# Reviewing a minibinder against a rhamnogalacturonan lyase domain-containing protein

The target was a rhamnogalacturonan lyase domain-containing protein from Bacteroidota, possibly a single domain of it.

Target sequence: MKKIIFLAFAAFIINGFISRDNYKSGIFGSIEPADGAKKVWALSGNDSFSAVPVMGKFSIETKPGTWRISVEAVEPGKNVTVDNILVQENQFTDAGVIKLPQSR

The starting design was a helical minibinder of 75 residues: SPAAAMAAIAAVVAAAQKKQGNNNKQQQQQELEKKIIRIVRKLKKKGLLSPNVIRFARHFLDDEDLKEEFLEIVQ

Predicted complex (target, then binder):
Amino acid sequence: MKKIIFLAFAAFIINGFISRDNYKSGIFGSIEPADGAKKVWALSGNDSFSAVPVMGKFSIETKPGTWRISVEAVEPGKNVTVDNILVQENQFTDAGVIKLPQSR
Amino acid sequence: SPAAAMAAIAAVVAAAQKKQGNNNKQQQQQELEKKIIRIVRKLKKKGLLSPNVIRFARHFLDDEDLKEEFLEIVQ
């Protein structure tokens, strides 16, 4: 009815109402060894999200789609990736246990 | 709603992930797990415990007494 209210709503949307209301989708899993990762990334196209594991356990809020998990290892450990993690709307996908390679 | 149920547990986990202090690591984990249990009880009462929510919540439980309490709530 009133154009002023519509413009305010549209400006609210356009001004990067990027904060998802409730982080409805994502990925969770475990890192072994529990202290081996400093950060875990979820990557898909131009999108990236991350979390710092707590006692080797993590949860990353994402959009639905297909994601790559990239584990940023604590030096001198080597980073690990896990491809093809499908995330469905309103669900958190279990990526399982991500084992970091042991040096020697 | 199902989205709100998952988001509630995810928010508590996200808050714990932002705390990086190493002191009292076991105590901080216990506090997280107790918050998870509290949320799971509320979700049970609202009929919002789905298999995915249960699996997600269980993932972050480590304490044996709290795991037992969790099982009582969900079954």

The site spanned target strands carrying Phe28 to Ser30, Lys57 to Ser59, Glu61, Phe92 and Asp94, along with loops including Asn22 to Lys24 and Val52 to Met55. Nothing was measured experimentally; all structures and outcomes were computed. Every change was made in the binder, and each design was built on and compared with the best design so far.

## 1. Met6Ala

Met6, in the binder's first helix, rested against target Phe92. Met6Ala was likely a large setback for predicted binding. The variant could not be placed reliably, perhaps because a methyl group was too short to cover the aromatic ring.

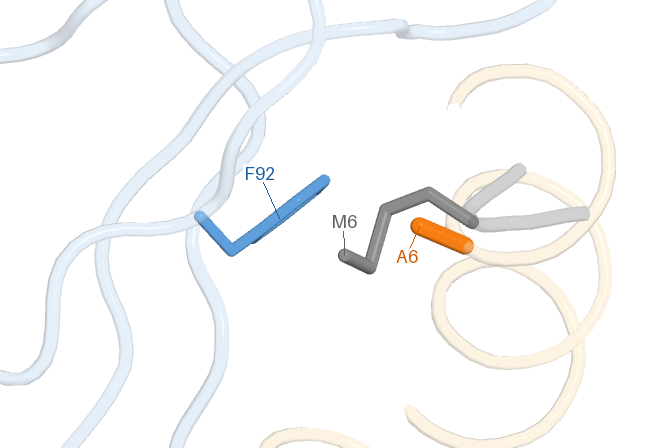
Met6Ala on the earlier pose beside target Phe92, with the old side chain gray, the new one orange and target residues blue. These views use one predicted model apiece and draw its polar contacts as dashes; the text counts only contacts that most of the models share.

## 2. Gln28Val/Arg55Asn

Binder Gln28, in helix 2, had no consistent partner, while Arg55, in helix 3, grazed target Asp94. Honestly, this mutant looked like a large improvement in the predictions, and it was carried forward. Val28 brushed target Val54, and Asn55 made no lasting contact. Elsewhere, binder Ala7 met target Lys24, and Gln20 hydrogen-bonded to the backbone of target Pro53. The binder may have seated better, but neither change could be credited alone.

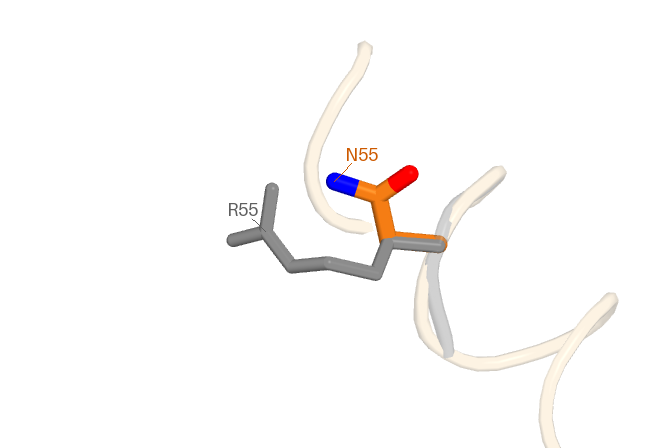
Arg55Asn, with the old binder laid onto the new pose and no target residue near enough to draw.

## 3. Gln20Tyr/Phe56Ile

Besides its bond to target Pro53, binder Gln20 touched target Val54. Phe56, in helix 3, lay against target Phe28, Ser59 and Phe92. The predictions suggested that this pair made the binder much less potent. No dependable complex emerged. Crowding by tyrosine or loss of the Phe56 ring could have been responsible.

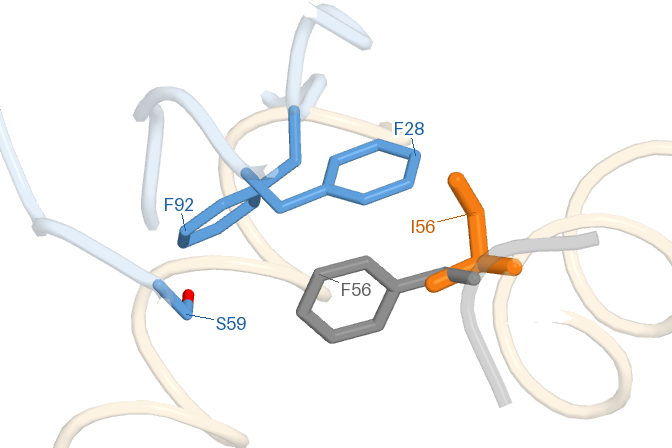
Phe56Ile on the earlier pose, with target Phe28, Ser59 and Phe92.

## 4. Met6Leu/Val13Ile/Gln20Ala/Asn55Arg

In helix 1, Met6 covered target Phe92, Val13 skimmed target Ser59, and Gln20 held target Pro53 and Val54. Binder Asn55 had no partner. With these changes introduced, the computed verdict was improvement, and all were kept.

Leu6 reached target Asn90 as well as Phe92, and Ile13 sat more firmly on target Ser59. Ala20 gave up the hydrogen bond and only skirted the loop. The restored Arg55 formed a salt bridge with target Asp94. Binder Asp62 also paired with target Lys57, and Phe60 reached target Phe28. Closer packing and matched charges plausibly outweighed the lost bond.

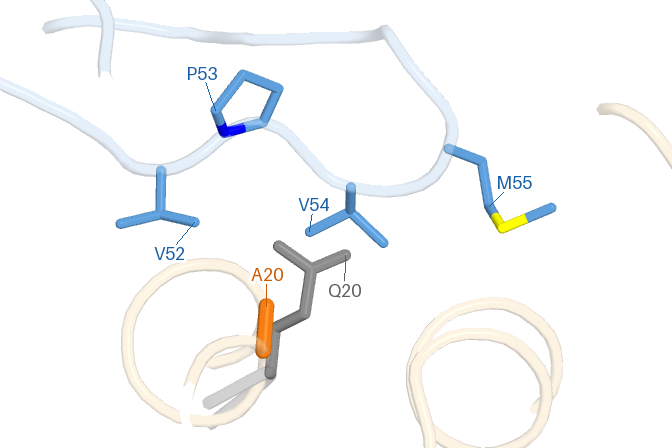
Gln20Ala beside the target loop from Val52 to Met55.

## 5. Ala11Tyr/Phe56Tyr/His59Arg/Leu61Ala

Binder Ala11 and Leu61 lightly touched target Glu61 and Lys57, respectively, and Phe56 contacted target Phe28, Ser59 and Phe92. Binder His59 lay against target Phe28 and hydrogen-bonded with target Gly29, Ser30 and Lys57. The variant behaved as a severely compromised binder in the modelling. Its position on the target was uncertain. Disturbing both Phe56 and His59 was a plausible cause, though neither was isolated here.

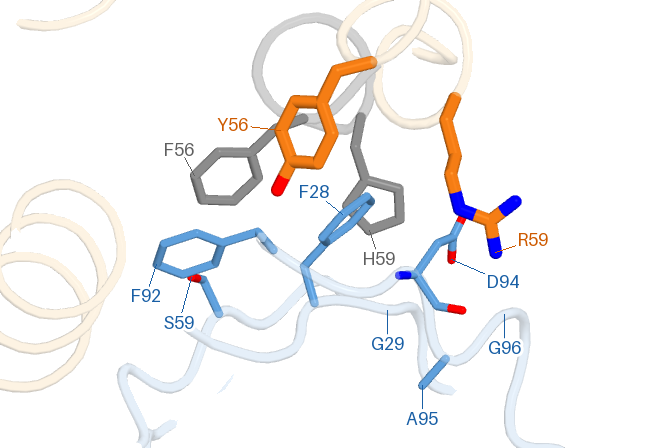
His59Arg and Phe56Tyr on the earlier pose, near target Phe28, Gly29, Ser59, Phe92 and Asp94.

## 6. Leu6Gly/Lys19Gln/Lys25Pro/Phe56Ile

Binder Leu6 contacted target Asn90 and Phe92, Lys19 had no partner, and Lys25 skimmed the target's Pro53 to Met55 loop. Phe56 sat as before. The combination was likely a setback for predicted binding.

The pose shifted. Gly6 only brushed target Asn22, Pro25 stayed near the loop, Gln19 remained free, and Ile56 lost target Ser59. Binder Ala20 moved closer to target Val54, but Ala7 and Ala10 left target Lys24 and Phe92, and His59 lost its backbone bond to target Lys57. Helix 1 seemed to have lost its anchor, and glycine and proline may also have weakened the helices.

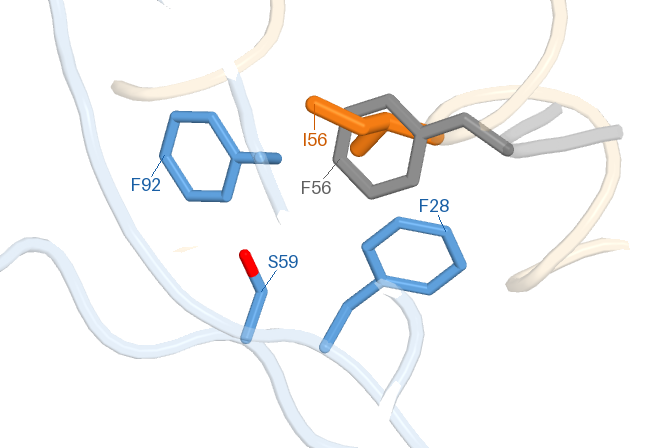
Phe56Ile with target Phe28, Ser59 and Phe92.

## 7. Ala3Asn/Ile13Met/Arg55Gln/Leu61Phe

Binder Ala3 grazed target Lys24 and Asn90, Ile13 rested on target Ser59, Arg55 paired with target Asp94, and Leu61 brushed target Lys57. Honestly, the mutant looked like a large step backward in predicted binding. Asn3 met target Asn90, Met13 spread across target Val54, Phe58 and Ser59, and Phe61 remained peripheral. However, Gln55 lost the salt bridge, and binder Phe60 left target Phe28 and Phe58. The longer methionine may have displaced Phe60.

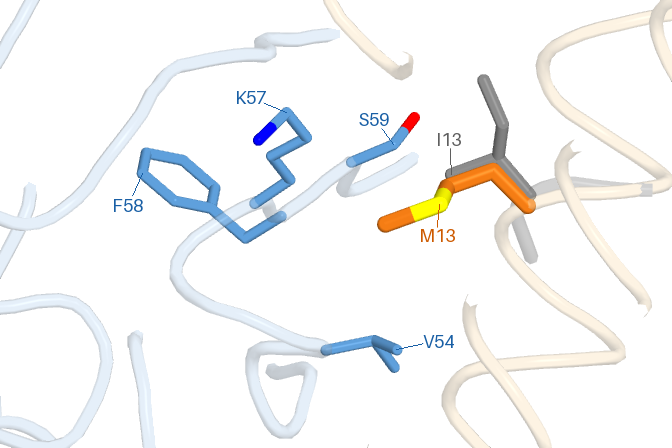
Ile13Met, with the old binder laid onto the new pose, beside target Val54, Lys57, Phe58 and Ser59.

## 8. Phe56Met

Binder Phe56 spanned target Phe28, Ser59 and Phe92. The predictions suggested that Phe56Met left the binder about equally potent, and it was not adopted. Met56 retained both target rings but lost Ser59. Binder Gln17 moved against that serine, while Phe60 lost target Phe28. A flexible hydrophobic chain could apparently stand in for the ring.

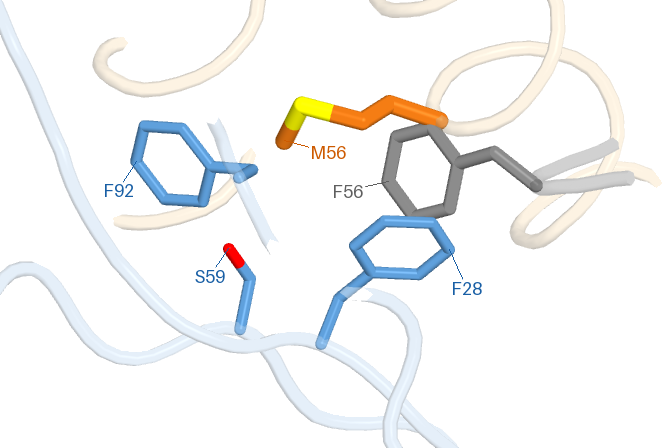
Phe56Met among target Phe28, Ser59 and Phe92.

## 9. Gln17Met/Arg55Ala

Gln17, in helix 1, touched target Val52 and hydrogen-bonded to the backbone of target Ser59. Binder Arg55 paired with target Asp94. With both replaced, the computed verdict was severe impairment. Met17 lay against target Pro53 and Val54, Ala55 only grazed target Phe28, and binder Ala20 settled on target Val54. The new nonpolar contacts apparently could not replace the hydrogen bond and salt bridge.

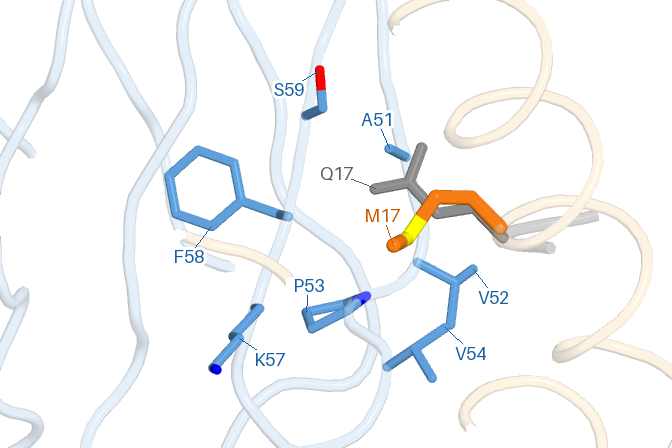
Gln17Met near target Ala51 to Val54 and Lys57 to Ser59.

## 10. His59Ile

Binder His59 hydrogen-bonded to target Ser30 and the backbone of target Gly29, while its own backbone bonded to target Lys57. Variant His59Ile behaved as a far weaker binder in the predictions. Ile59 still touched target Phe28, Gly29 and Lys57, but the hydrogen bonds vanished and binder Phe60 lost target Phe28. This single change suggested that the spot needed polar partners as well as bulk.

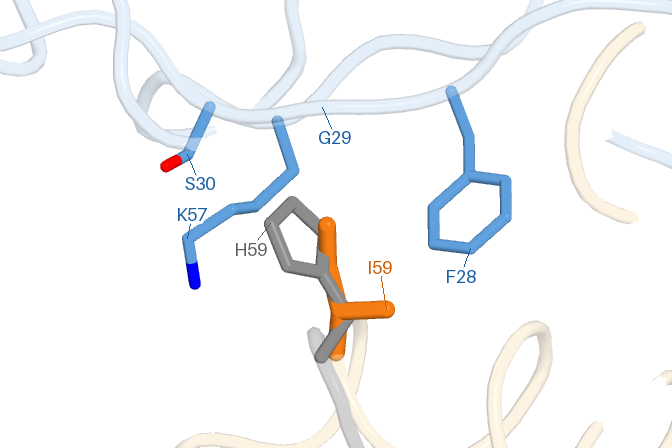
His59Ile with target Phe28, Gly29, Ser30 and Lys57.

## 11. Ala11Ser/Ile13Val/Ala20Gly/Lys25Trp

Binder Ala11 grazed target Glu61, Ile13 rested on target Ser59, and Ala20 and Lys25 skirted the loop around target Val54. This set was likely a major setback for predicted binding. No trustworthy placement was found. Serine and glycine favor helices less than alanine does, and tryptophan may have crowded the loop.

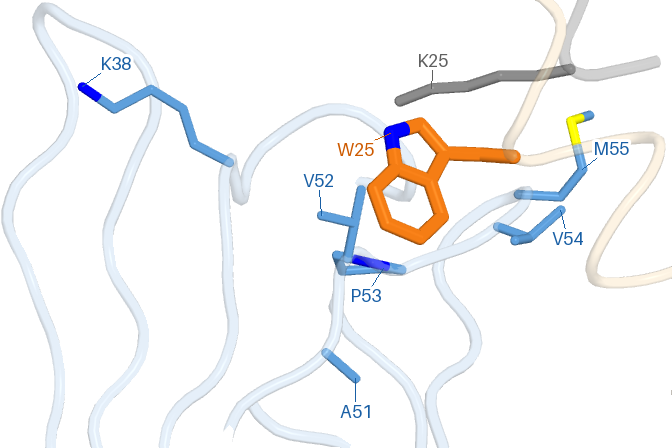
Lys25Trp on the earlier pose, near target Lys38 and Ala51 to Met55.

## 12. Ile13Val

Binder Ile13 leaned on target Ser59. Honestly, the Ile13Val mutant looked like a wash in the predictions, so isoleucine stayed. Val13 touched the serine more lightly, and binder Phe60 lost target Phe28. Neither loss seemed costly, which pointed to the other changes as the trouble in design 11.

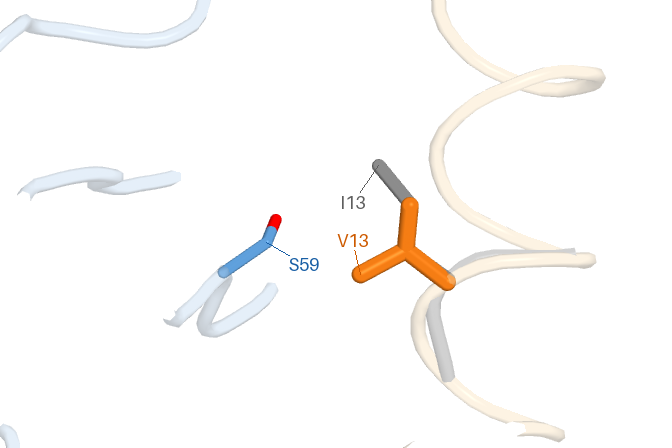
Ile13Val beside target Ser59.

## 13. Gln17Asp/Arg55Lys

Binder Gln17 bonded to the backbone of target Ser59, and Arg55 paired with target Asp94. The modelling suggested that these replacements made the binder much less potent. It yielded no convincing complex. Lysine preserved the positive charge, so suspicion fell more on aspartate, which is shorter than glutamine and lacks its hydrogen-bond donor. The two were not tested separately.

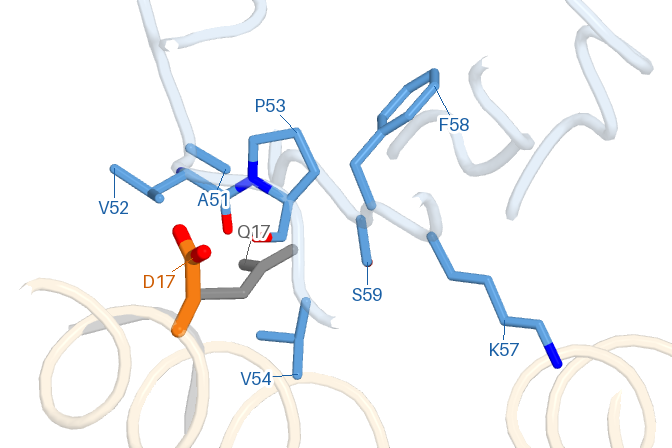
Gln17Asp on the earlier pose, near target Ala51 to Val54 and Lys57 to Ser59.

## 14. Leu6Pro/Ile13Val/Val28Gln/Phe56Ile

Binder Leu6 and Phe56 both contacted target Phe92, Ile13 met target Ser59, and Val28 brushed target Val54. With these changes introduced, the predicted verdict was heavy impairment. The binder had no well-defined position. Ile13Val had been tolerated alone, so likelier causes included proline distorting helix 1 and poorer coverage of target Phe92.

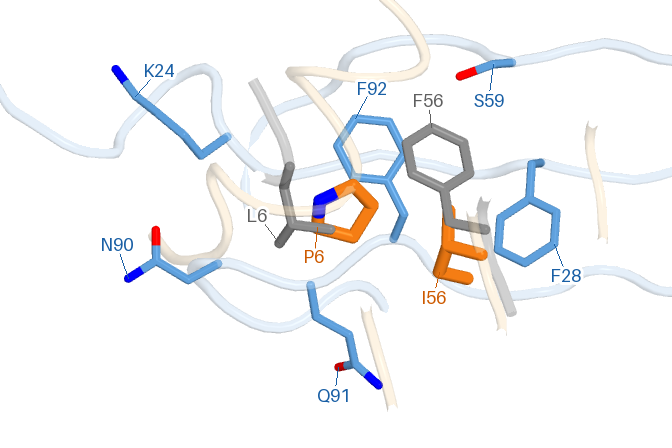
Phe56Ile and Leu6Pro on the earlier pose, near target Lys24, Phe28, Ser59 and Asn90 to Phe92.

## 15. Glu68Arg

Glu68, in the binder's fourth helix, had no regular contact with the target. Variant Glu68Arg behaved as an improved binder in the predictions and was carried forward. Arg68 also stayed clear of the target, so contacts did not explain the gain. The charge reversal may have eased repulsion in an acidic stretch of the binder.

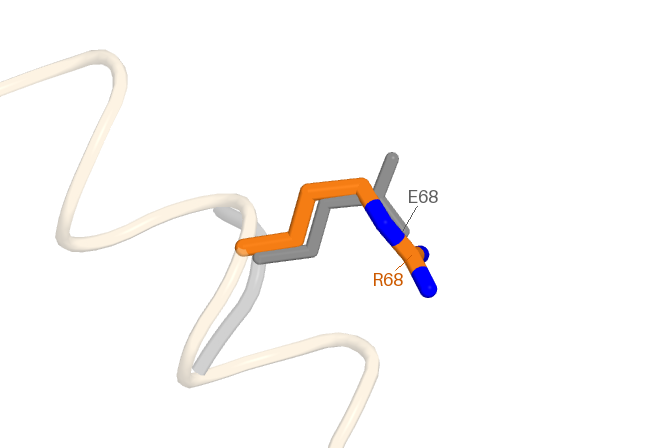
Glu68Arg, with no target residue near enough to draw.

## 16. Phe60Val

Phe60, in helix 3, covered target Phe28, Lys57, Phe58 and Ser59. Phe60Val was likely a large setback for predicted binding. The variant could not be docked with confidence. Valine was probably too small to span this strand surface.

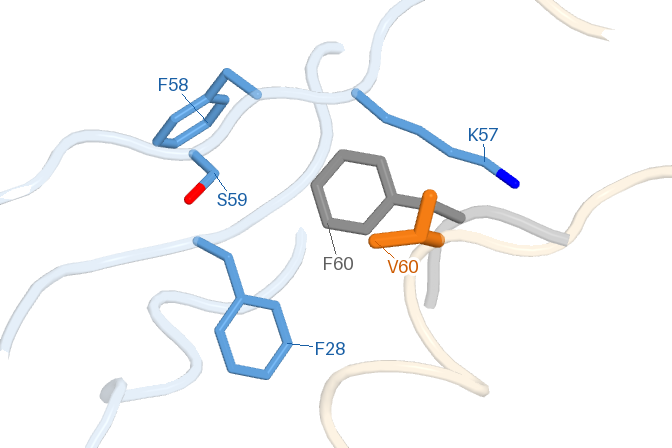
Phe60Val on the earlier pose, with target Phe28, Lys57, Phe58 and Ser59.

## 17. Phe56Ile/Arg58Phe

Binder Phe56 contacted target Phe28, Ser59 and Phe92, while Arg58 had no partner. Honestly, this mutant looked like a step backward in predicted binding. Ile56 kept both target rings but lost Ser59, and binder Phe58 found no partner. Leu6 gained target Lys24, but Ala10, Ile13 and His59 lost their respective links to target Glu61, Ser59 and Ser30. Since methionine had been tolerated at position 56, isoleucine's branched shape may have fitted poorly, though Arg58Phe could have contributed.

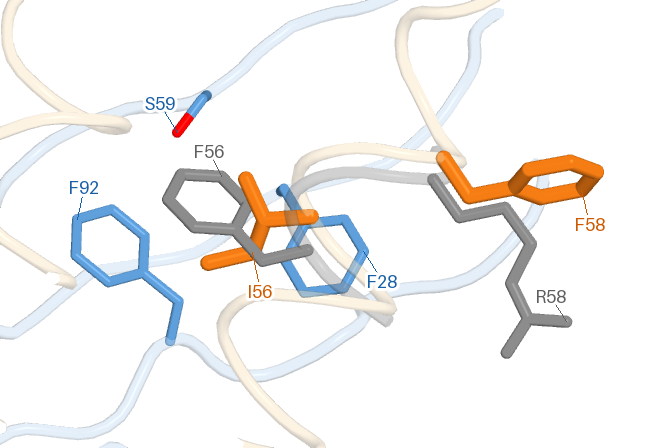
Phe56Ile and Arg58Phe, with target Phe28, Ser59 and Phe92.

## What the target favored

The best overall was design 15, which carried Met6Leu/Val13Ile/Gln20Ala/Gln28Val/Glu68Arg. It was predicted to bind far better than the start, with a confidently modelled interface.

Final sequence: SPAAALAAIAAVIAAAQKKAGNNNKQQVQQELEKKIIRIVRKLKKKGLLSPNVIRFARHFLDDEDLKREFLEIVQ

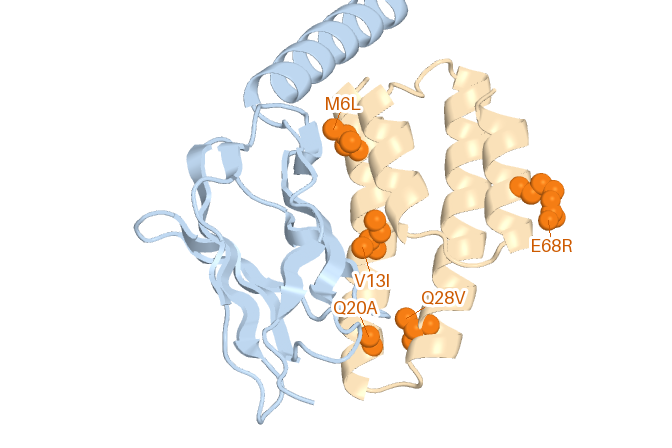
The final complex, with the target pale blue, the binder pale orange and side chains that differ from the start as orange spheres.

The predictions favored hydrophobic cover for target Phe28 and Phe92 and the strand from Lys57 to Ser59. In the binder, that meant leucine or methionine at position 6, phenylalanine or methionine at 56, and phenylalanine at 60. Position 13 accepted isoleucine or valine.

They also favored polar partners around that patch, most clearly binder His59 for target Gly29 and Ser30. Binder Gln17 bonded to the backbone of target Ser59, and Arg55 and Asp62 complemented target Asp94 and Lys57. Support for these was less direct: Gln17 and Arg55 were changed only in combinations, an improved design carried Asn55, and Asp62 was never varied. Away from the interface, arginine was preferred to glutamate at binder position 68.

The predictions argued against shrinking binder residues 6 or 60, or making 59 nonpolar. Designs with isoleucine at 56, or with glycine or proline introduced into a helix, also fared poorly, though always alongside other changes.